A proline sits in a surface loop of molybdenum cofactor guanylyltransferase from Pseudomonadota, its ring offering a small nonpolar platform. The loops, strands and helices around it form the target site for a 64-residue minibinder. Every structure and outcome described here comes from computation, and none from measurement.

The target sequence is: MSLIIGLVLAGGAGRRMGGVDKGLQPWRGEPLACHVLRALQPQVSQLLVSANRHGETYASFGHPVLADPSGLAFAGPLAGMLAGLQAIPDDAWLLTAPCDSPQPPADLAARLLAATQPPGCDEPLPLAFAQAQREHPTHALLHARLREPLANYLASGGRAVLRWMREQPHGVARFSNEAAFANFNHLADLTS

The starting binder is: MTEEEKYKEFKKLLKKYMKEQGEKRKLTEEEYKYAFKIYENVVSFSSKESYIKQFFKWVLKLFR

Modelled complex:
Amino acid sequence: MSLIIGLVLAGGAGRRMGGVDKGLQPWRGEPLACHVLRALQPQVSQLLVSANRHGETYASFGHPVLADPSGLAFAGPLAGMLAGLQAIPDDAWLLTAPCDSPQPPADLAARLLAATQPPGCDEPLPLAFAQAQREHPTHALLHARLREPLANYLASGGRAVLRWMREQPHGVARFSNEAAFANFNHLADLTS
Amino acid sequence: MTEEEKYKEFKKLLKKYMKEQGEKRKLTEEEYKYAFKIYENVVSFSSKESYIKQFFKWVLKLFR
Repeated sequence: MSLIIGLVLAGGAGRRMGGVDKGLQPWRGEPLACHVLRALQPQVSQLLVSANRHGETYASFGHPVLADPSGLAFAGPLAGMLAGLQAIPDDAWLLTAPCDSPQPPADLAARLLAATQPPGCDEPLPLAFAQAQREHPTHALLHARLREPLANYLASGGRAVLRWMREQPHGVARFSNEAAFANFNHLADLTS
Repeated sequence: MTEEEKYKEFKKLLKKYMKEQGEKRKLTEEEYKYAFKIYENVVSFSSKESYIKQFFKWVLKLFR
């Protein structure tokens, strides 16, 4: 069994919600981040949260909170992914999901792990990300060995998630339900 | 505090936590250094002992 540690990405500045912390916005009686944590919990060995704001509040949800690495605060989802990769063993996988997609698939980890093992390949690929109608690269599975290439990309000034992922050996896990990946980017989305 | 002083304090706190939990296994120096490396990226809460214990519980699972 591969060791998979989950990471909820909650480090954004919330610009589309007027600077509010999206992960803490209530939806159906609970913060968005709590919905994601609950959905990932049966799929992983342990959970972490990536957040640059309100760390004590996020920690109250029961899991350690990681800040972005030094010099990379608010540098986008790749900074949170690097913080997560730095917190897991060398043989482990990091399963990521964004806090603004509160209903990730129940088989997200299983489908992503399968996508790292295409037929005819002796070595697992170090990366897979989800696609439904569109690519959803913040729903991803990353092997710990990606720590150095990701650190190098960020150090060079790179910030583009899908671009960096396409430069790595990678698989794509295909899903039929685009609604499972819907982002809640505006306050009006929270009333549905 | 220097990095070395922070590590010594962290190590003392983790040893205390392990004794309180009845943990018989002793961590190696490399395991302590690894736990401290992760802890340095964890958001610090100066007033909440329960969050430090939450991290200790989490990190000790990595060594099982």

The proline is the target's Pro64. In the starting model, the binder's third helix lays Tyr51, Gln54, Trp58, Lys61 and Leu62 across the surrounding surface. Its second helix contributes Tyr34, Ile38, Asn41 and Val43, and the connecting loop supplies Phe45. Each trial makes one mutation in the baseline, meaning the best design so far.

The first trial puts valine in place of Ile38 in the binder's second helix, and the predicted outcome is little change in binding. Valine is a methylene smaller but still rests against the target's Ala87, while binder Tyr34 gains a hydrogen bond to that alanine's backbone. The smaller branched side chain appears adequate in this setting, but the baseline stays as it is.

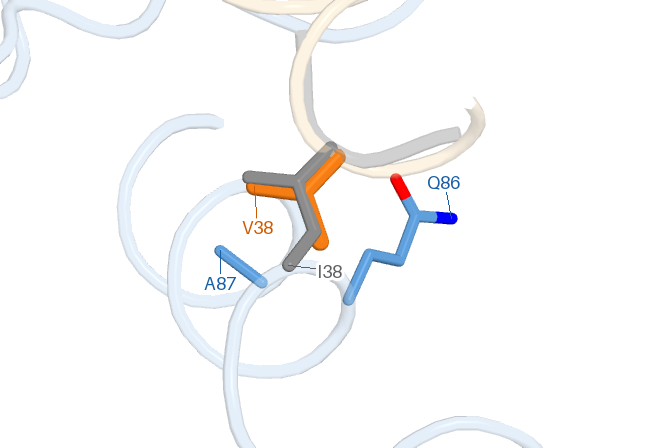
Valine (orange) in place of Ile38 (gray), with the target's Gln86 and Ala87 in blue. Here and below, any dashes link polar atoms that lie close in one sampled model; the text counts only contacts that most of the models share.

Should the binder carry leucine in place of Gln54, in its third helix, its predicted affinity will hold about steady. Glutamine hydrogen-bonds to the backbone of target Ala59 and lies against Gly62 and His63. Leucine cannot make that bond, but touches all of these residues and Pro64. Elsewhere, binder Phe45 gains contacts, while binder Asn41 and Val43 lose their backbone hydrogen bonds to the target. Gains and losses may cancel, and the mutation is not kept.

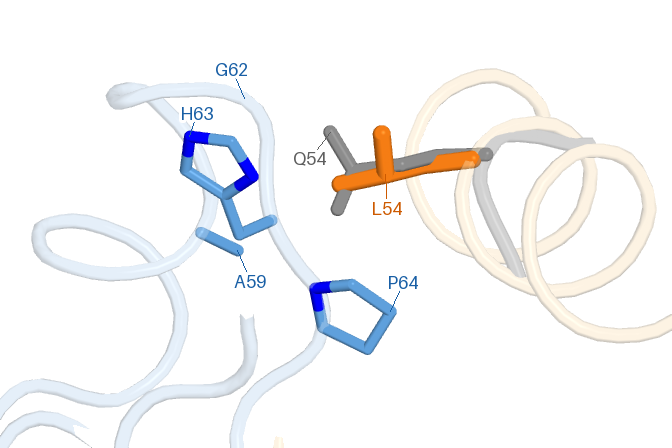
Leucine in place of Gln54, beside the target's Ala59, Gly62, His63 and Pro64.

As a result of asparagine in place of Trp58, in the third helix, computed affinity falls sharply. The tryptophan lies against the target's Ile5, Gln46, Leu48 and Pro64. It also hydrogen-bonds to the backbone of target Leu47 and, through its own backbone, to Gln46. With asparagine, the binder cannot be placed reliably. A small amide probably cannot cover the surface that the broad indole ring does, and tryptophan stays.

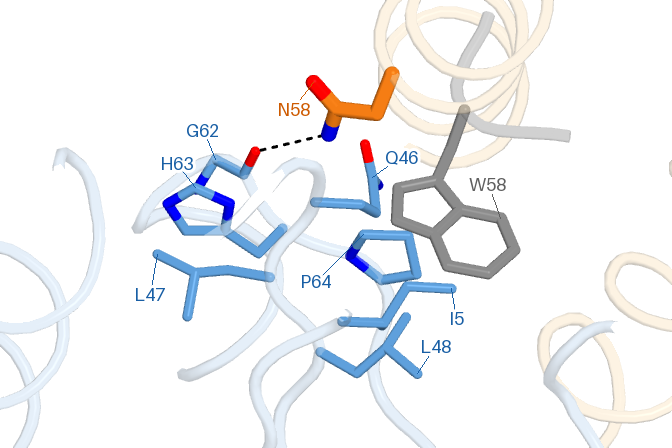
Asparagine in place of Trp58, with the target's Ile5, Gln46, Leu47, Leu48 and Pro64.

When arginine is introduced in place of Lys48, in the binder's loop, modelled binding holds roughly level. Lysine only grazes the target's Glu56, whereas arginine forms a salt bridge with it, and binder Phe45 loses touch with target Ala59. Surface charges give up favorable contact with water when they pair, which may explain the lack of gain. The baseline keeps lysine.

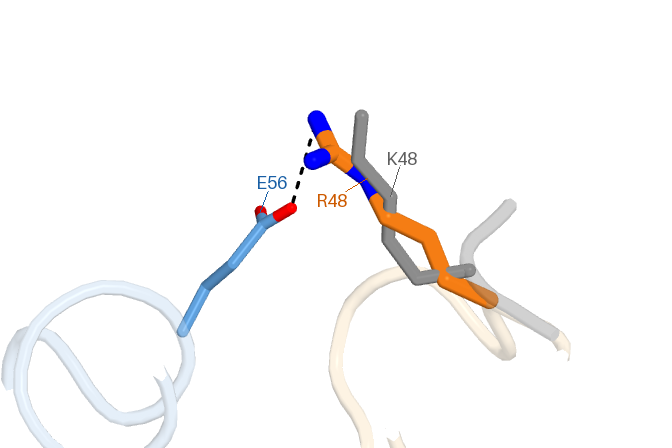
Arginine in place of Lys48, near the target's Glu56.

The loop next receives tryptophan in place of Phe45, and the expected effect on binding is negligible. Phenylalanine meets the target's Gly55, Glu56 and Ala59. Tryptophan keeps Gly55 and trades the others for Ala51, Asn52, Arg53, Val65 and Ala67. Either aromatic ring seems to find a workable seat, and a wider footprint need not be a better one. Phenylalanine is retained.

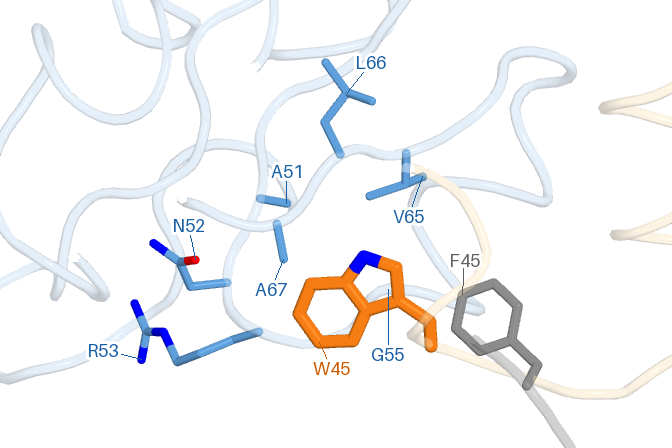
Tryptophan in place of Phe45, with the old binder laid onto the new pose, near the target's Asn52, Gly55, Val65 and Ala67.

Should the binder carry leucine in place of Ile38, its predicted affinity will fall. Both isomers touch the target's Ala87, so the contacts do not explain the decline. One possibility is that branching next to the backbone, which isoleucine and valine share, fits this spot better. The mutation is dropped.

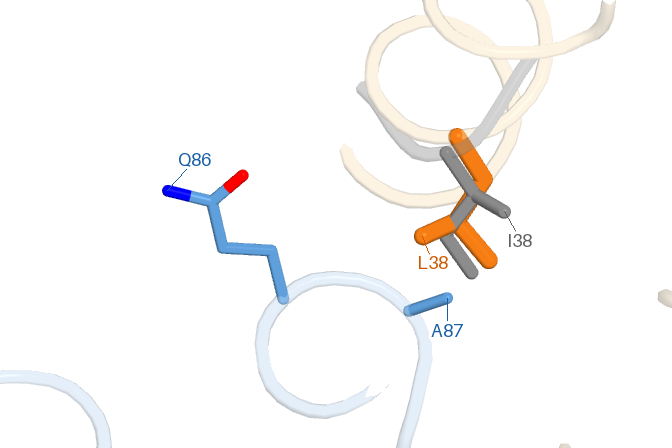
Leucine in place of Ile38, facing the target's Gln86 and Ala87.

As a result of isoleucine in place of Tyr51, in the third helix, predicted affinity increases. Isoleucine preserves contact with the target's Glu56 and Ala59 but no longer reaches Ser60. Binder Ser46 now touches and hydrogen-bonds to Glu56, and binder Phe45 reaches target Val65, although the backbone hydrogen bonds of binder Asn41 and Val43 disappear. The more compact side chain may let the neighboring loop settle differently. This design becomes the baseline.

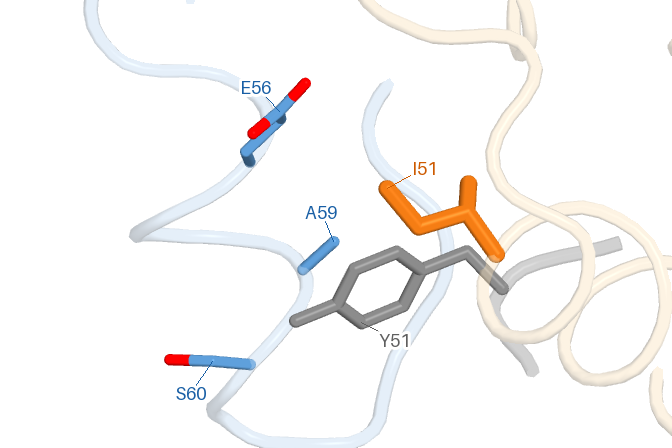
Isoleucine in place of Tyr51, with the target's Glu56, Ala59 and Ser60.

When valine in place of Ile38 is introduced into this baseline, computed binding declines. Contact with target Ala87 persists, and binder Val42 even gains contact with target Leu66, so the contacts offer no clear cause. The same mutation is neutral in the starting design, a reminder that an effect can depend on the rest of the sequence. Ile38 stays.

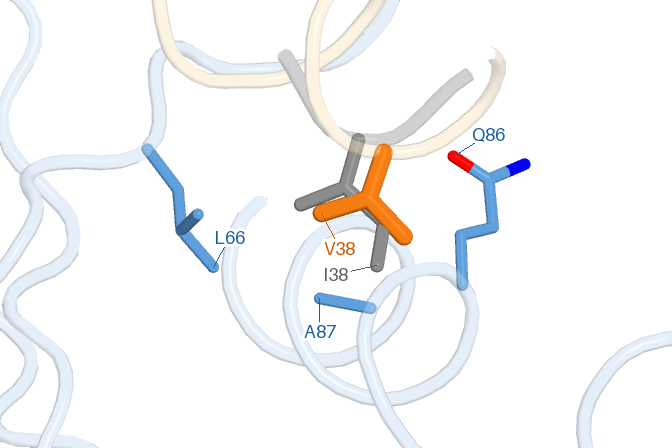
Valine in place of Ile38, with the target's Leu66, Gln86 and Ala87.

The next mutation is isoleucine in place of Trp58, and the predicted outcome is a steep decline in binding. No dependable bound arrangement emerges. Isoleucine is hydrophobic, but it lacks both the flat ring that spans the target's Leu48 and Pro64 and the ring NH that can bond to the Leu47 backbone. Together with the asparagine result, this suggests that neither polarity nor hydrophobicity alone suffices. The baseline is unchanged.

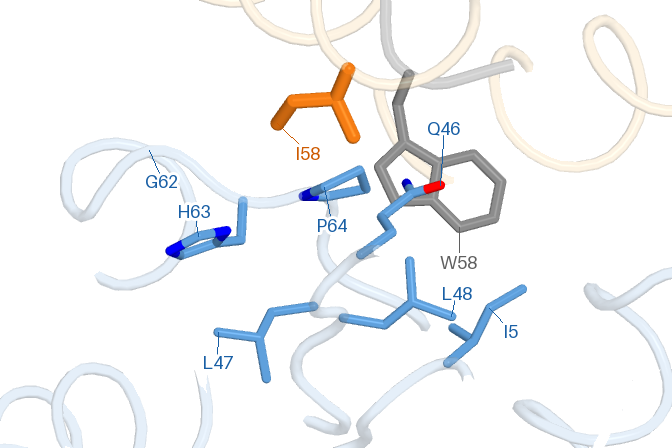
Isoleucine in place of Trp58, among the target's Ile5, Gln46, Leu47, Leu48 and Pro64.

Should the binder carry tryptophan in place of Ile38, its modelled affinity will drop greatly. Tryptophan still meets target Ala87, and adds contact with Gln86 and a hydrogen bond to its backbone. These additions do not account for the loss. With valine and leucine also failing to improve on isoleucine, the position seems sensitive to exact shape, and it is left alone.

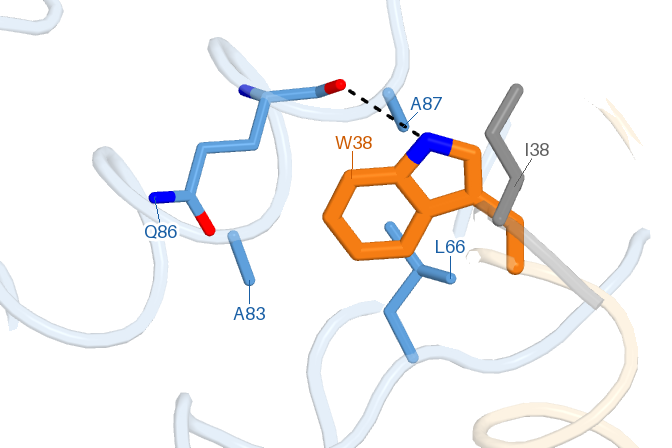
Tryptophan in place of Ile38, near the target's Leu66, Ala83, Gln86 and Ala87.

As a result of leucine in place of Lys61, late in the third helix, expected affinity decreases markedly. Both side chains lean on the target's Gln46, leaving the result unexplained by contacts. A flexible chain with a charged tip may suit this polar neighbor better than a branched hydrocarbon does. Lysine is kept.

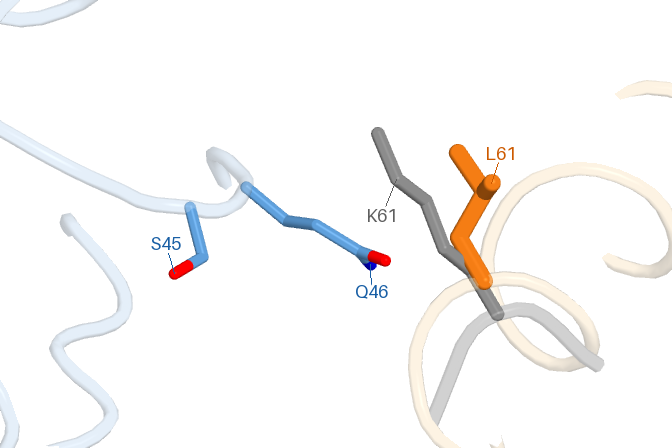
Leucine in place of Lys61, beside the target's Ser45 and Gln46.

When serine is introduced in place of Gln54, predicted binding weakens severely. The hydrogen bond to the backbone of target Ala59 and the contact with His63 vanish, leaving only a faint brush with Gly62. Since leucine is tolerated earlier without that bond, lost reach is the likelier cause. The mutation is discarded.

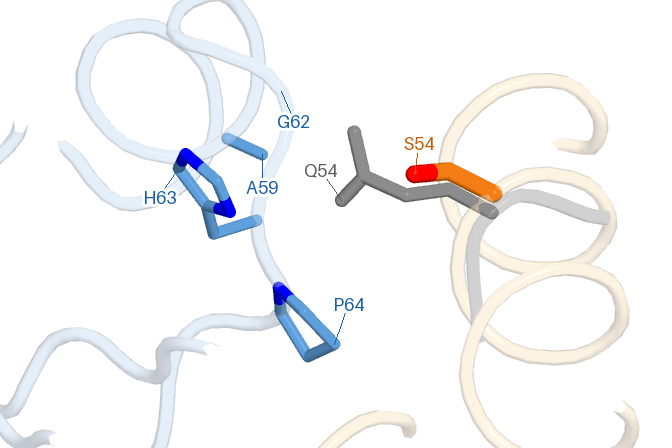
Serine in place of Gln54, with the target's Ala59, Gly62, His63 and Pro64.

Another trial puts lysine in place of Phe45 in the binder's loop, and the computed outcome is a large decline in binding. In the current baseline, the ring covers the target's Asn52, Gly55, Val65 and Ala67. With lysine, the binder's position on the target becomes uncertain. This uncharged patch accepts phenylalanine and tryptophan alike, and probably suits a flat ring better than a flexible, charged chain. Phenylalanine remains.

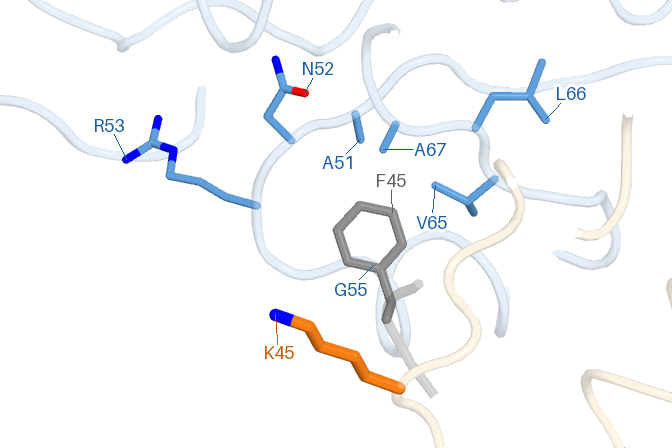
Lysine in place of Phe45, with the target's Asn52, Gly55, Val65 and Ala67.

Should the binder carry isoleucine in place of Gln54, its predicted affinity will rise. Isoleucine gives up the bond to target Ala59, but it holds Gly62 and His63 and extends to Pro64. Nonpolar bulk plausibly suits the proline ring. Leucine reaches it too without a gain, so the difference may lie in branching or in the changed baseline. Ile54 is carried forward alongside Ile51.

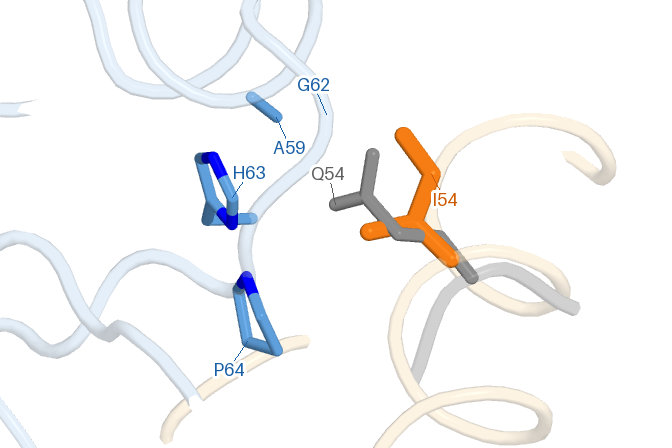
Isoleucine in place of Gln54, beside the target's Ala59, Gly62, His63 and Pro64.

As a result of histidine in place of Ser46, in the binder's loop, modelled affinity decreases steeply. Serine touches and hydrogen-bonds to the target's Glu56, whereas histidine finds no lasting partner. Binder Tyr34 also loses its bond to the backbone of target Ala87, and binder Asn41 loses its contact with target Leu66 and its bond to the Ala67 backbone. Such scattered losses suggest that the larger side chain shifts how the binder sits. Serine is kept.

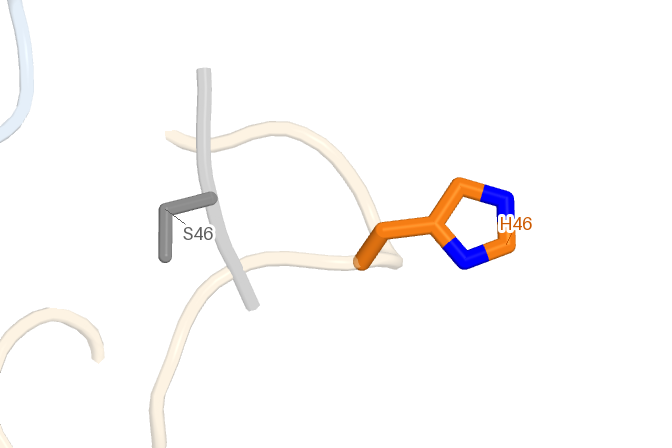
Histidine in place of Ser46, with the old binder laid onto the new pose and no target residue near enough to draw.

When phenylalanine is introduced in place of Tyr34, in the binder's second helix, predicted binding improves. Removing the hydroxyl ends the hydrogen bonds to the backbone of target Ala87 and Ile88, and the ring instead rests against Ile88 and Pro89. Binder Trp58 loses contact with target Ile5. A snug nonpolar fit here appears to be worth more than the polar bonds it replaces, and the mutation is kept.

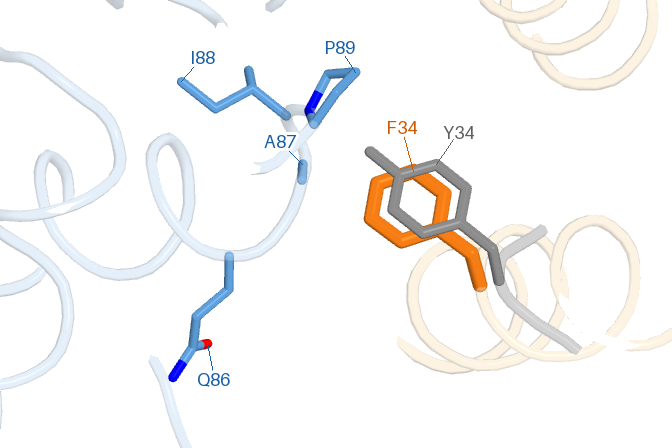
Phenylalanine in place of Tyr34, with the target's Gln86, Ala87, Ile88 and Pro89.

The best design overall carries Phe34, Ile51 and Ile54. It is predicted to bind far better than the starting binder, and its interface is modelled with confidence.

Its sequence is: MTEEEKYKEFKKLLKKYMKEQGEKRKLTEEEYKFAFKIYENVVSFSSKESIIKIFFKWVLKLFR

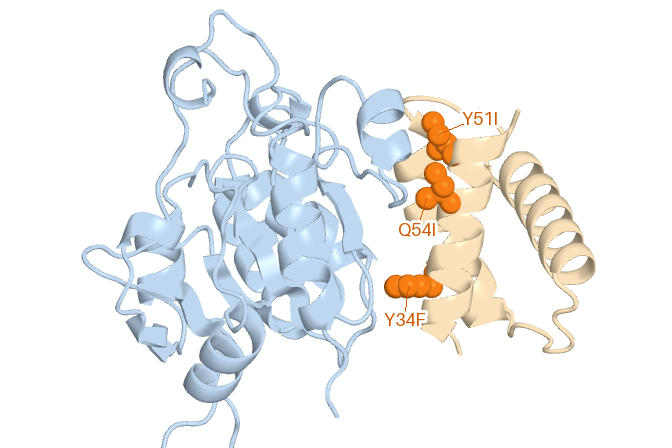
The final complex, with the target in pale blue, the binder in pale orange and the side chains that differ from the start as orange spheres.

For this target, the predictions favor a binder anchored by tryptophan at position 58, covering the target's Leu48 and Pro64 and bonding to its Leu47 backbone, and by an aromatic ring at 45, over target Gly55 and Ala67. Around these they favor nonpolar side chains of particular shapes: isoleucine at 51 against target Glu56 and Ala59, isoleucine at 54 against Pro64, isoleucine at 38 against Ala87, and phenylalanine at 34 against Ile88 and Pro89. Polar residues keep a place, with a small serine at 46 bonding to target Glu56 and lysine at 61 beside target Gln46, while lysine and arginine serve about equally at 48. The predictions argue against giving up the ring at 45 or 58, shortening 54, enlarging 38 or 46, or making 61 nonpolar, and they do not reliably reward an added hydrogen bond or salt bridge.